The target is a bacterial cytotoxin, or possibly one domain of it. The binding site centers on a strand near its N-terminus and takes in neighboring helices and loops. The binder is a nanobody.

Target sequence: MARRVSAYRFSNTFKKQYQGLPAEIKKSFRTKLALFLEDMDHPSLRIKKIQGTKNRWEGSVTMKYRFTFHVEGDLVVFRAIGTHDILLRESGK

Starting nanobody: QWQLVESGGGLVQAGGSLRLSCTASGFTLKGKDSGWYRQTAGNEREWVALIDSGGRIEYADSVKGRFTISRDNAKNTVYLQMNSLKPEDTAVYYCTAKQNSSDRSDEIYYWGQGTPVTVSS

This is the structural model for those sequences.
Amino acid sequence: MARRVSAYRFSNTFKKQYQGLPAEIKKSFRTKLALFLEDMDHPSLRIKKIQGTKNRWEGSVTMKYRFTFHVEGDLVVFRAIGTHDILLRESGK
Amino acid sequence: QWQLVESGGGLVQAGGSLRLSCTASGFTLKGKDSGWYRQTAGNEREWVALIDSGGRIEYADSVKGRFTISRDNAKNTVYLQMNSLKPEDTAVYYCTAKQNSSDRSDEIYYWGQGTPVTVSS
Repeated sequence: MARRVSAYRFSNTFKKQYQGLPAEIKKSFRTKLALFLEDMDHPSLRIKKIQGTKNRWEGSVTMKYRFTFHVEGDLVVFRAIGTHDILLRESGK
Repeated sequence: QWQLVESGGGLVQAGGSLRLSCTASGFTLKGKDSGWYRQTAGNEREWVALIDSGGRIEYADSVKGRFTISRDNAKNTVYLQMNSLKPEDTAVYYCTAKQNSSDRSDEIYYWGQGTPVTVSS
């Protein structure tokens, strides 16, 4: 059964990073978000747990752009979006 | 706990009408922005209609004059009356709500699971 998502919010960090993205990447994220809402484990998102964390996950927007999130009960919290560098700040926490 | 549940979708001939309903449980629609989006496979969800916390209504250009959004706070329900349906209206329709907050960092976006609408020619 697909892991449907019914509620989410964006962190302040995510909002700031998103505003700075190229328009084509913003559009790509909106498409990926639609897939994520239907199934957070959709194969094209390449969802992976971030090594060294209990509850932080990464997904792909494109080959170069990633997003991260964690889950609070039934709520998904989007944490960061940007190039691969965002992953350096997630590890070990 | 949080749910938006859509109903009223189905198969209809072009030129026909459908009324979609969306009922919230686990939270109230009063004081929130509510709306409808639609989606075809492989695309982002397309905005259709909005009714804001103060009752202001907006529509996408593609549906103006054919669709009417309304809200019944006593029933915790938002509606989309769809008239003069066209094949290009075929999509899965999603009810949405957004929690308004004086601190915009606390905005929560809620989505239903969707109700399919097929308009045949």

Numbering runs sequentially along each chain and follows no antibody convention. The structures here are computed rather than measured, so read every effect on binding as a prediction.

In the starting model, binder residues Y109, in the CDR3 loop, and W111, in the framework, pair their backbones with target Y8 and S6, respectively. The binder's I108 and Y110 lie along the same stretch. On the target's helical surface, K27 and R30 form salt bridges with binder E44, and L37 meets binder R45. Each mutant is compared with the parent sequence, meaning the best design up to that point.

## Mutant 1: D106Y

Introduced into the binder, D106Y improves the predicted affinity. The original CDR3 aspartate has no stable contact with the target, whereas the tyrosine rests against target R9. Binder W2 also gains a contact with target S6. An aromatic ring offers a broad face to arginine's flat guanidinium group and aliphatic stem, which may explain the gain. D106Y joins the parent sequence.

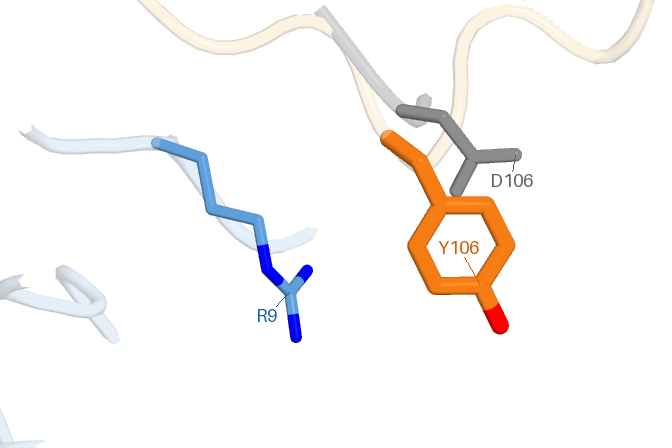
D106Y beside target R9, with the old side chain in gray, the new one in orange and the target residue in blue. Dashes in these pictures mark polar contacts in a single prediction; the description keeps to bonds found in a majority of the models.

## Mutant 2: Q99K

Here is the prediction for the Q99K variant: it binds the target far worse. Binder Q99, in CDR3, makes no consistent contact, yet with lysine there the nanobody cannot be placed reliably on the target. The added charge might disturb the loop's shape, but the contacts offer no explanation. The glutamine stays.

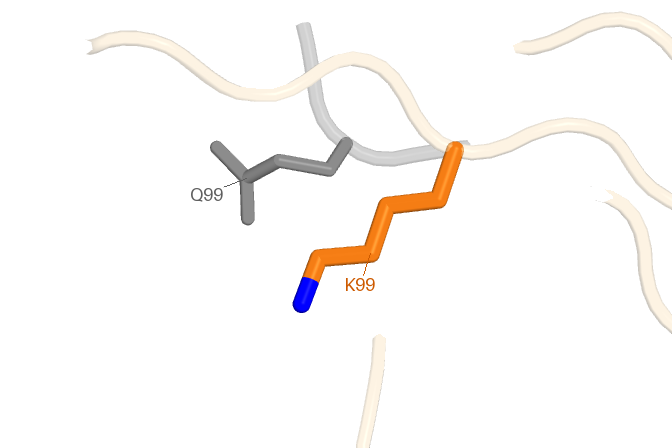
Q99K in close-up, with no target residue near enough to draw.

## Mutant 3: Y110V

When you put Y110V into the binder, predicted affinity falls sharply. In the parent sequence, this CDR3 tyrosine lies against target A7, while the mutant has no dependable binding position. Valine is hydrophobic but short and branched, so it may be unable to cover the small alanine as a ring does. The mutation is dropped.

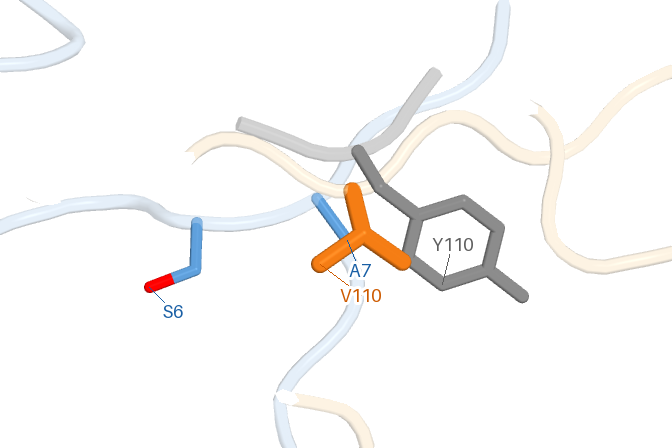
Y110V laid onto the earlier design's pose, with target S6 and A7.

## Mutant 4: I108G

The I108G change is predicted to hurt binding badly. Binder I108 leans on target R9, and with glycine in its place the modeled complex becomes uncertain. Glycine both removes the nonpolar side chain and frees the backbone, and either effect could unsettle CDR3 just before it pairs with the target strand. The parent sequence is unchanged.

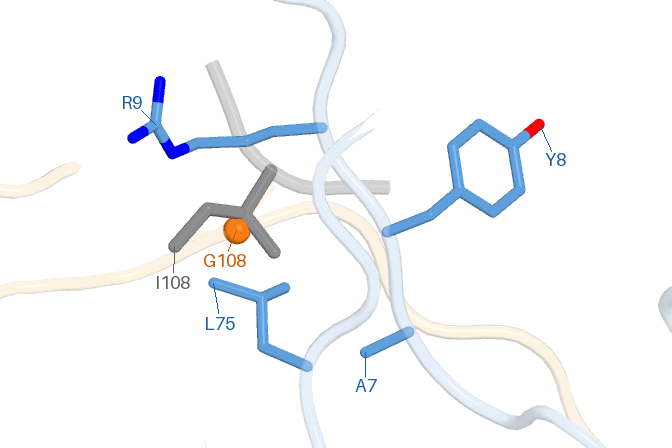
I108G superimposed on the earlier design's pose, with target A7, Y8, R9 and L75.

## Mutant 5: Y106W

Frankly, the Y106W mutant looks like a large step backward in predicted binding. Binder Y106 sits against target R9, but the tryptophan version finds no convincing fit on the target. Aromatic character alone therefore seems insufficient here. The larger ring system may fit poorly, or the tyrosine hydroxyl may matter. Tyrosine is retained.

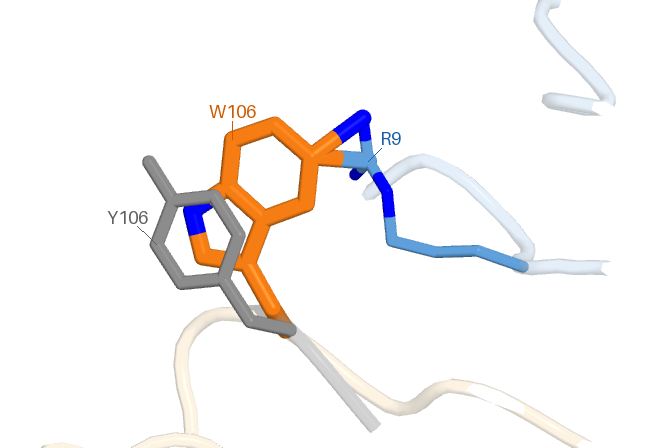
Y106W shown with target R9.

## Mutant 6: S105Y

Placed in the binder, S105Y leaves the computed affinity severely compromised. The CDR3 serine is linked to target R9 by a hydrogen bond involving the backbone, and with tyrosine no trustworthy bound arrangement emerges. Such bonds depend on precise loop geometry, which a bulky ring could plausibly distort. The serine is kept.

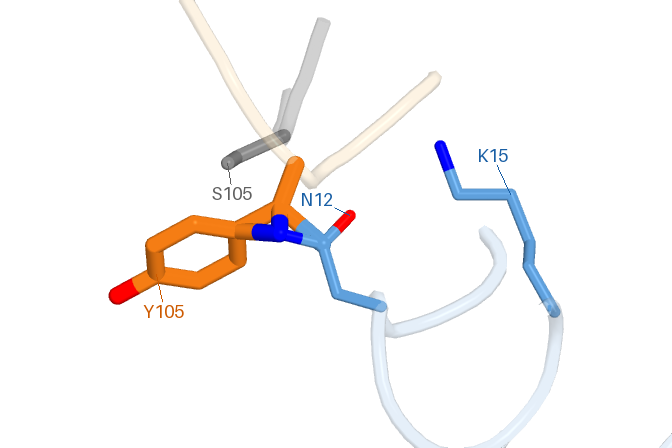
S105Y shown with target N12 and K15.

## Mutant 7: Y110N

For the Y110N variant, the expectation is much weaker binding. The binder gives up the ring that covers target A7, and its position on the target is no longer well defined. Asparagine's small polar amide is probably a poor partner for an alanine methyl group. This mutation is set aside.

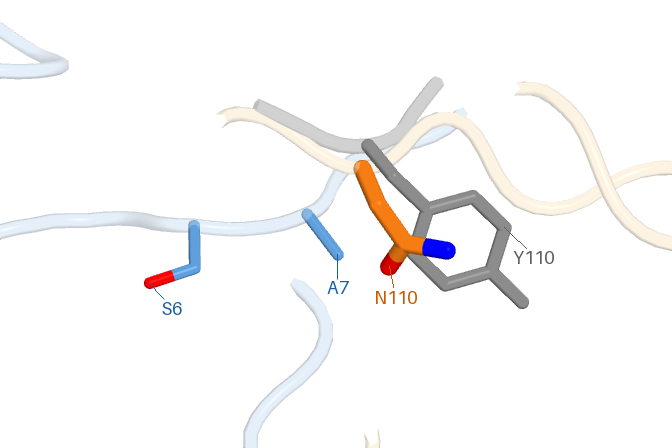
Y110N overlaid on the earlier design's pose, near target S6 and A7.

## Mutant 8: Y110S

When you make the Y110S mutation, modeled affinity drops steeply. Serine keeps a hydroxyl but lacks the ring that meets target A7, and the complex cannot be modeled with confidence. Taken with valine and asparagine, this suggests that binder position 110 needs the broad surface of the tyrosine, which remains in place.

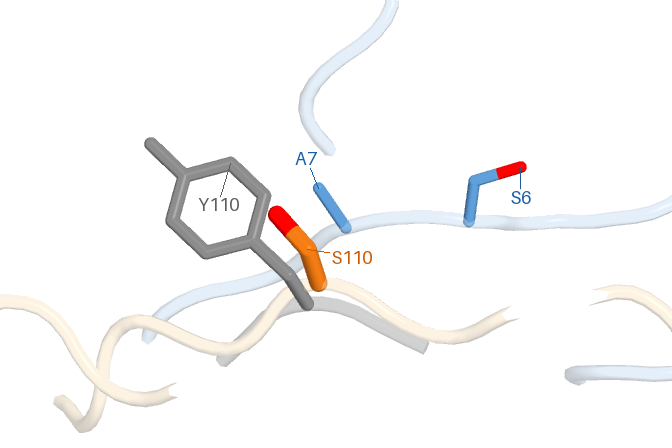
Y110S placed on the earlier design's pose, alongside target S6 and A7.

## Mutant 9: Y109I

The Y109I change greatly harms predicted binding. Binder Y109 hydrogen-bonds backbone to backbone with target Y8 and nestles against target Y8 and F10. The isoleucine mutant has no reliable docking position. Isoleucine generally suits strands and has the same backbone groups, so the likelier problem is the loss of a flat ring among aromatic neighbors. It is not carried forward.

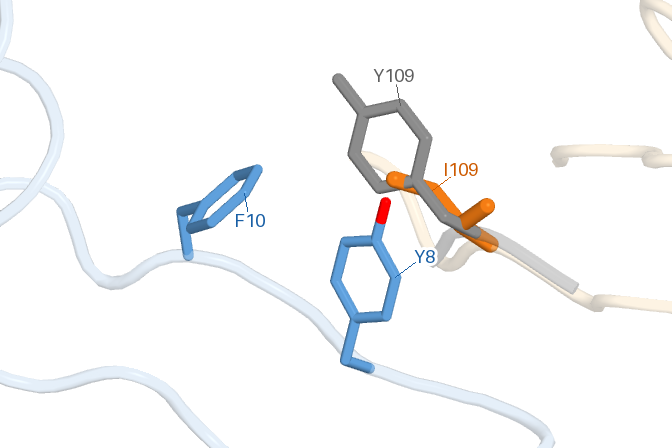
Y109I laid onto the earlier design's pose, with target Y8 and F10.

## Mutant 10: Y109D

In the model, the Y109D mutant looks like a major setback. The tyrosine's backbone pairing and its contacts with target Y8 and F10 give way to an uncertain complex. Aspartate is short and charged, and stripping water from it beside aromatic rings is probably costly. The parent sequence keeps Y109.

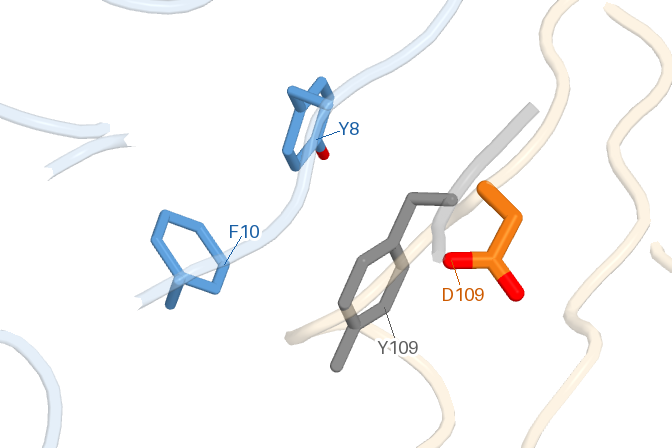
Y109D superimposed on the earlier design's pose, beside target Y8 and F10.

## Mutant 11: K32A

Introduced into CDR1, K32A gives a better predicted affinity. Neither the lysine nor the alanine holds a contact with the target, but the CDR3 contacts shift. Binder E107 gains a salt bridge with target K15, while the backbone hydrogen bonds from binder R104 to target K15 and from binder S105 to target R9 disappear. The benefit may therefore be indirect, with the loop settling so that opposite charges meet. K32A joins D106Y in the parent sequence.

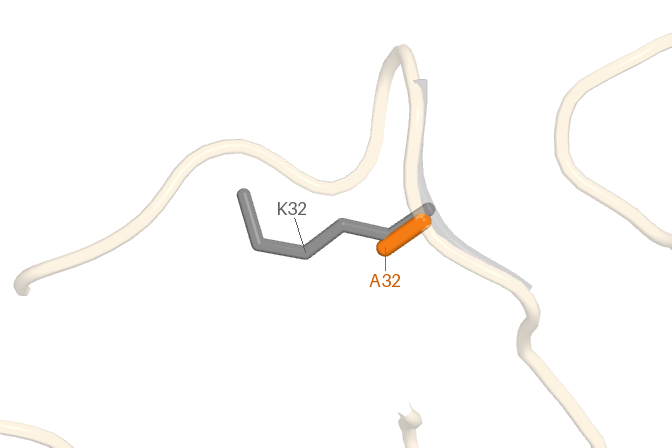
K32A in close-up, with no target residue within drawing range.

## Mutant 12: S53A

The S53A variant comes out this way: it is expected to bind about as well as the parent sequence. This CDR2 position has no lasting contact with the target as either serine or alanine, so the hydroxyl appears to contribute little. The mutation is not adopted.

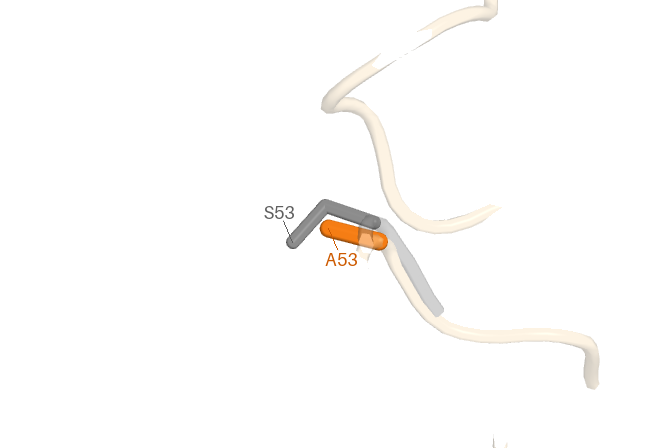
S53A, with no target residue close enough to appear.

## Mutant 13: S101Y

When you put S101Y into the binder, computed affinity falls. Neither side chain at this CDR3 position engages the target consistently. Elsewhere, binder I108 picks up a contact with target L75, but binder E44 loses its salt bridge to target R30 and binder R45 comes away from target L37. The larger residue may shift the nanobody at the expense of its framework contacts. S101 stays.

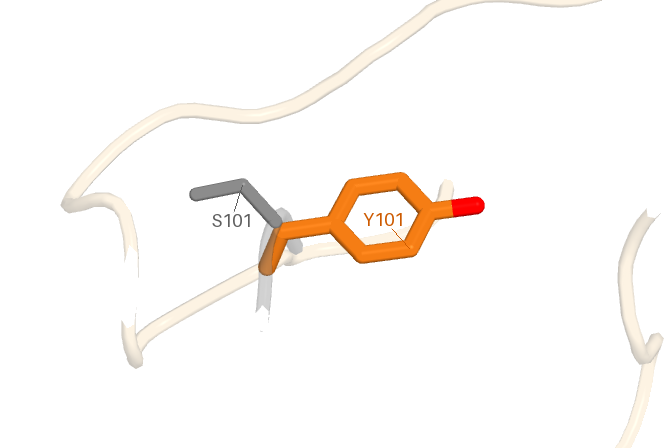
S101Y, with no target residue near enough to include.

## Mutant 14: Y109W

The Y109W change is expected to weaken binding severely. Where the binder's tyrosine pairs with the backbone of target Y8 and fits against Y8 and F10, tryptophan leaves the binding mode unresolved. Since isoleucine and aspartate also fare badly, this spot seems to call for a ring of tyrosine's size and shape. The parent sequence stands.

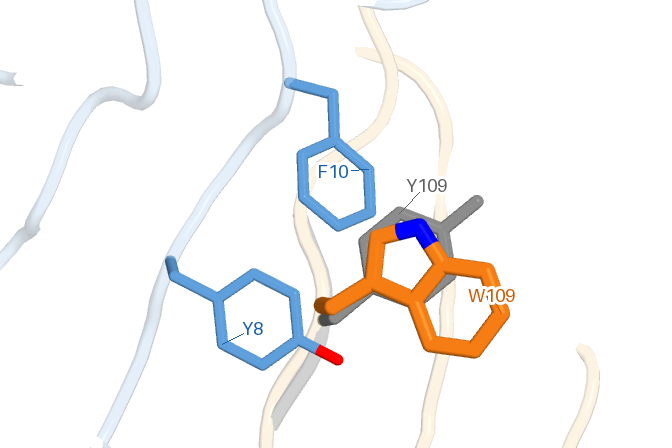
Y109W shown with target Y8 and F10.

## Mutant 15: E58K

On predicted binding, the E58K mutant looks like an improvement. This CDR2 residue has no persistent target contact before or after the mutation, so the contacts do not explain the gain. Reversing the charge could alter longer-range electrostatics or interactions within the nanobody, though both ideas are conjecture. E58K enters the parent sequence.

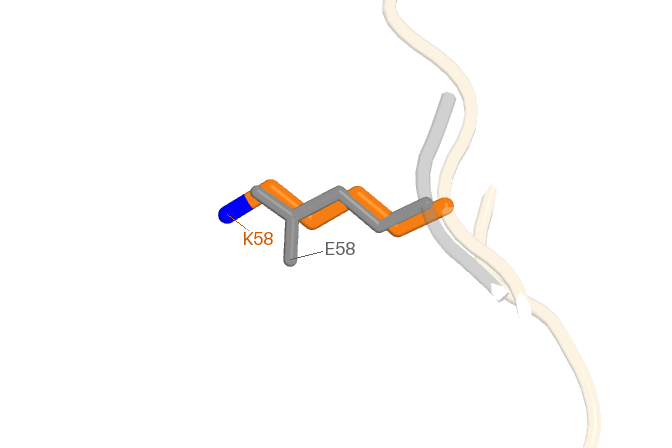
E58K in close-up, with no target residue close enough to show.

## Mutant 16: R104L

Introduced into the binder, R104L gives a far poorer predicted affinity. Binder R104 has already lost its hydrogen bond to target K15 in the parent sequence, and leucine forms no stable contact either. Direct contacts thus leave the drop unexplained, although arginine might help maintain the shape of CDR3. The mutation is discarded.

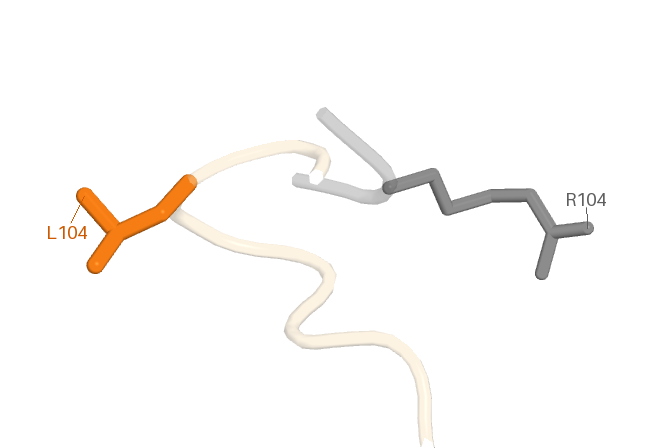
R104L with the old binder laid onto the new pose and no target residue near enough to draw.

## The resulting design

The best design overall is K32A+D106Y+E58K. It is predicted to bind far better than the starting nanobody, and its interface is modeled with confidence.

Final sequence: QWQLVESGGGLVQAGGSLRLSCTASGFTLKGADSGWYRQTAGNEREWVALIDSGGRIKYADSVKGRFTISRDNAKNTVYLQMNSLKPEDTAVYYCTAKQNSSDRSYEIYYWGQGTPVTVSS

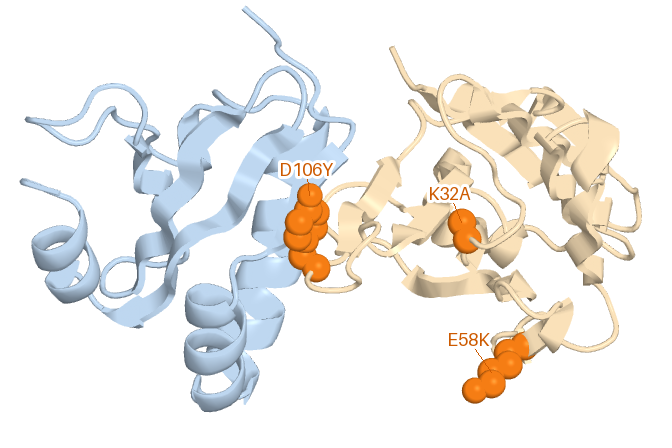
The whole final complex, with the target in pale blue, the binder in pale orange and the side chains of K32A+D106Y+E58K as orange spheres.

## What this target wants

The predictions favor a binder that runs along the target's N-terminal strand, pairing the backbones of binder Y109 and W111 with target Y8 and S6. Aromatic side chains fill out this pairing. Binder Y109 meets target Y8 and F10, binder Y110 covers target A7, and binder Y106 rests on target R9. Tyrosine is the best residue tried at each of these positions. Binder W111, never varied, lies against target Y8 and L37.

Around this core, the models favor acidic residues facing the target's basic ones: binder E44 with target K27 and R30, and binder E107 with target K15. Binder W2 touches target S6 and A7, while binder R45 and Q113 reach target L37 and R4, respectively. No mutation tests these binder positions directly. Away from the contacts, the predictions prefer alanine to lysine at binder position 32 and lysine to glutamate at 58.

The predictions argue against shrinking binder I108, Y109 or Y110, against tryptophan at 106 or 109, and against tyrosine at 101 or 105. They also favor keeping binder Q99 and R104, a reminder that a CDR3 residue can matter to modeled binding without holding any contact with the target.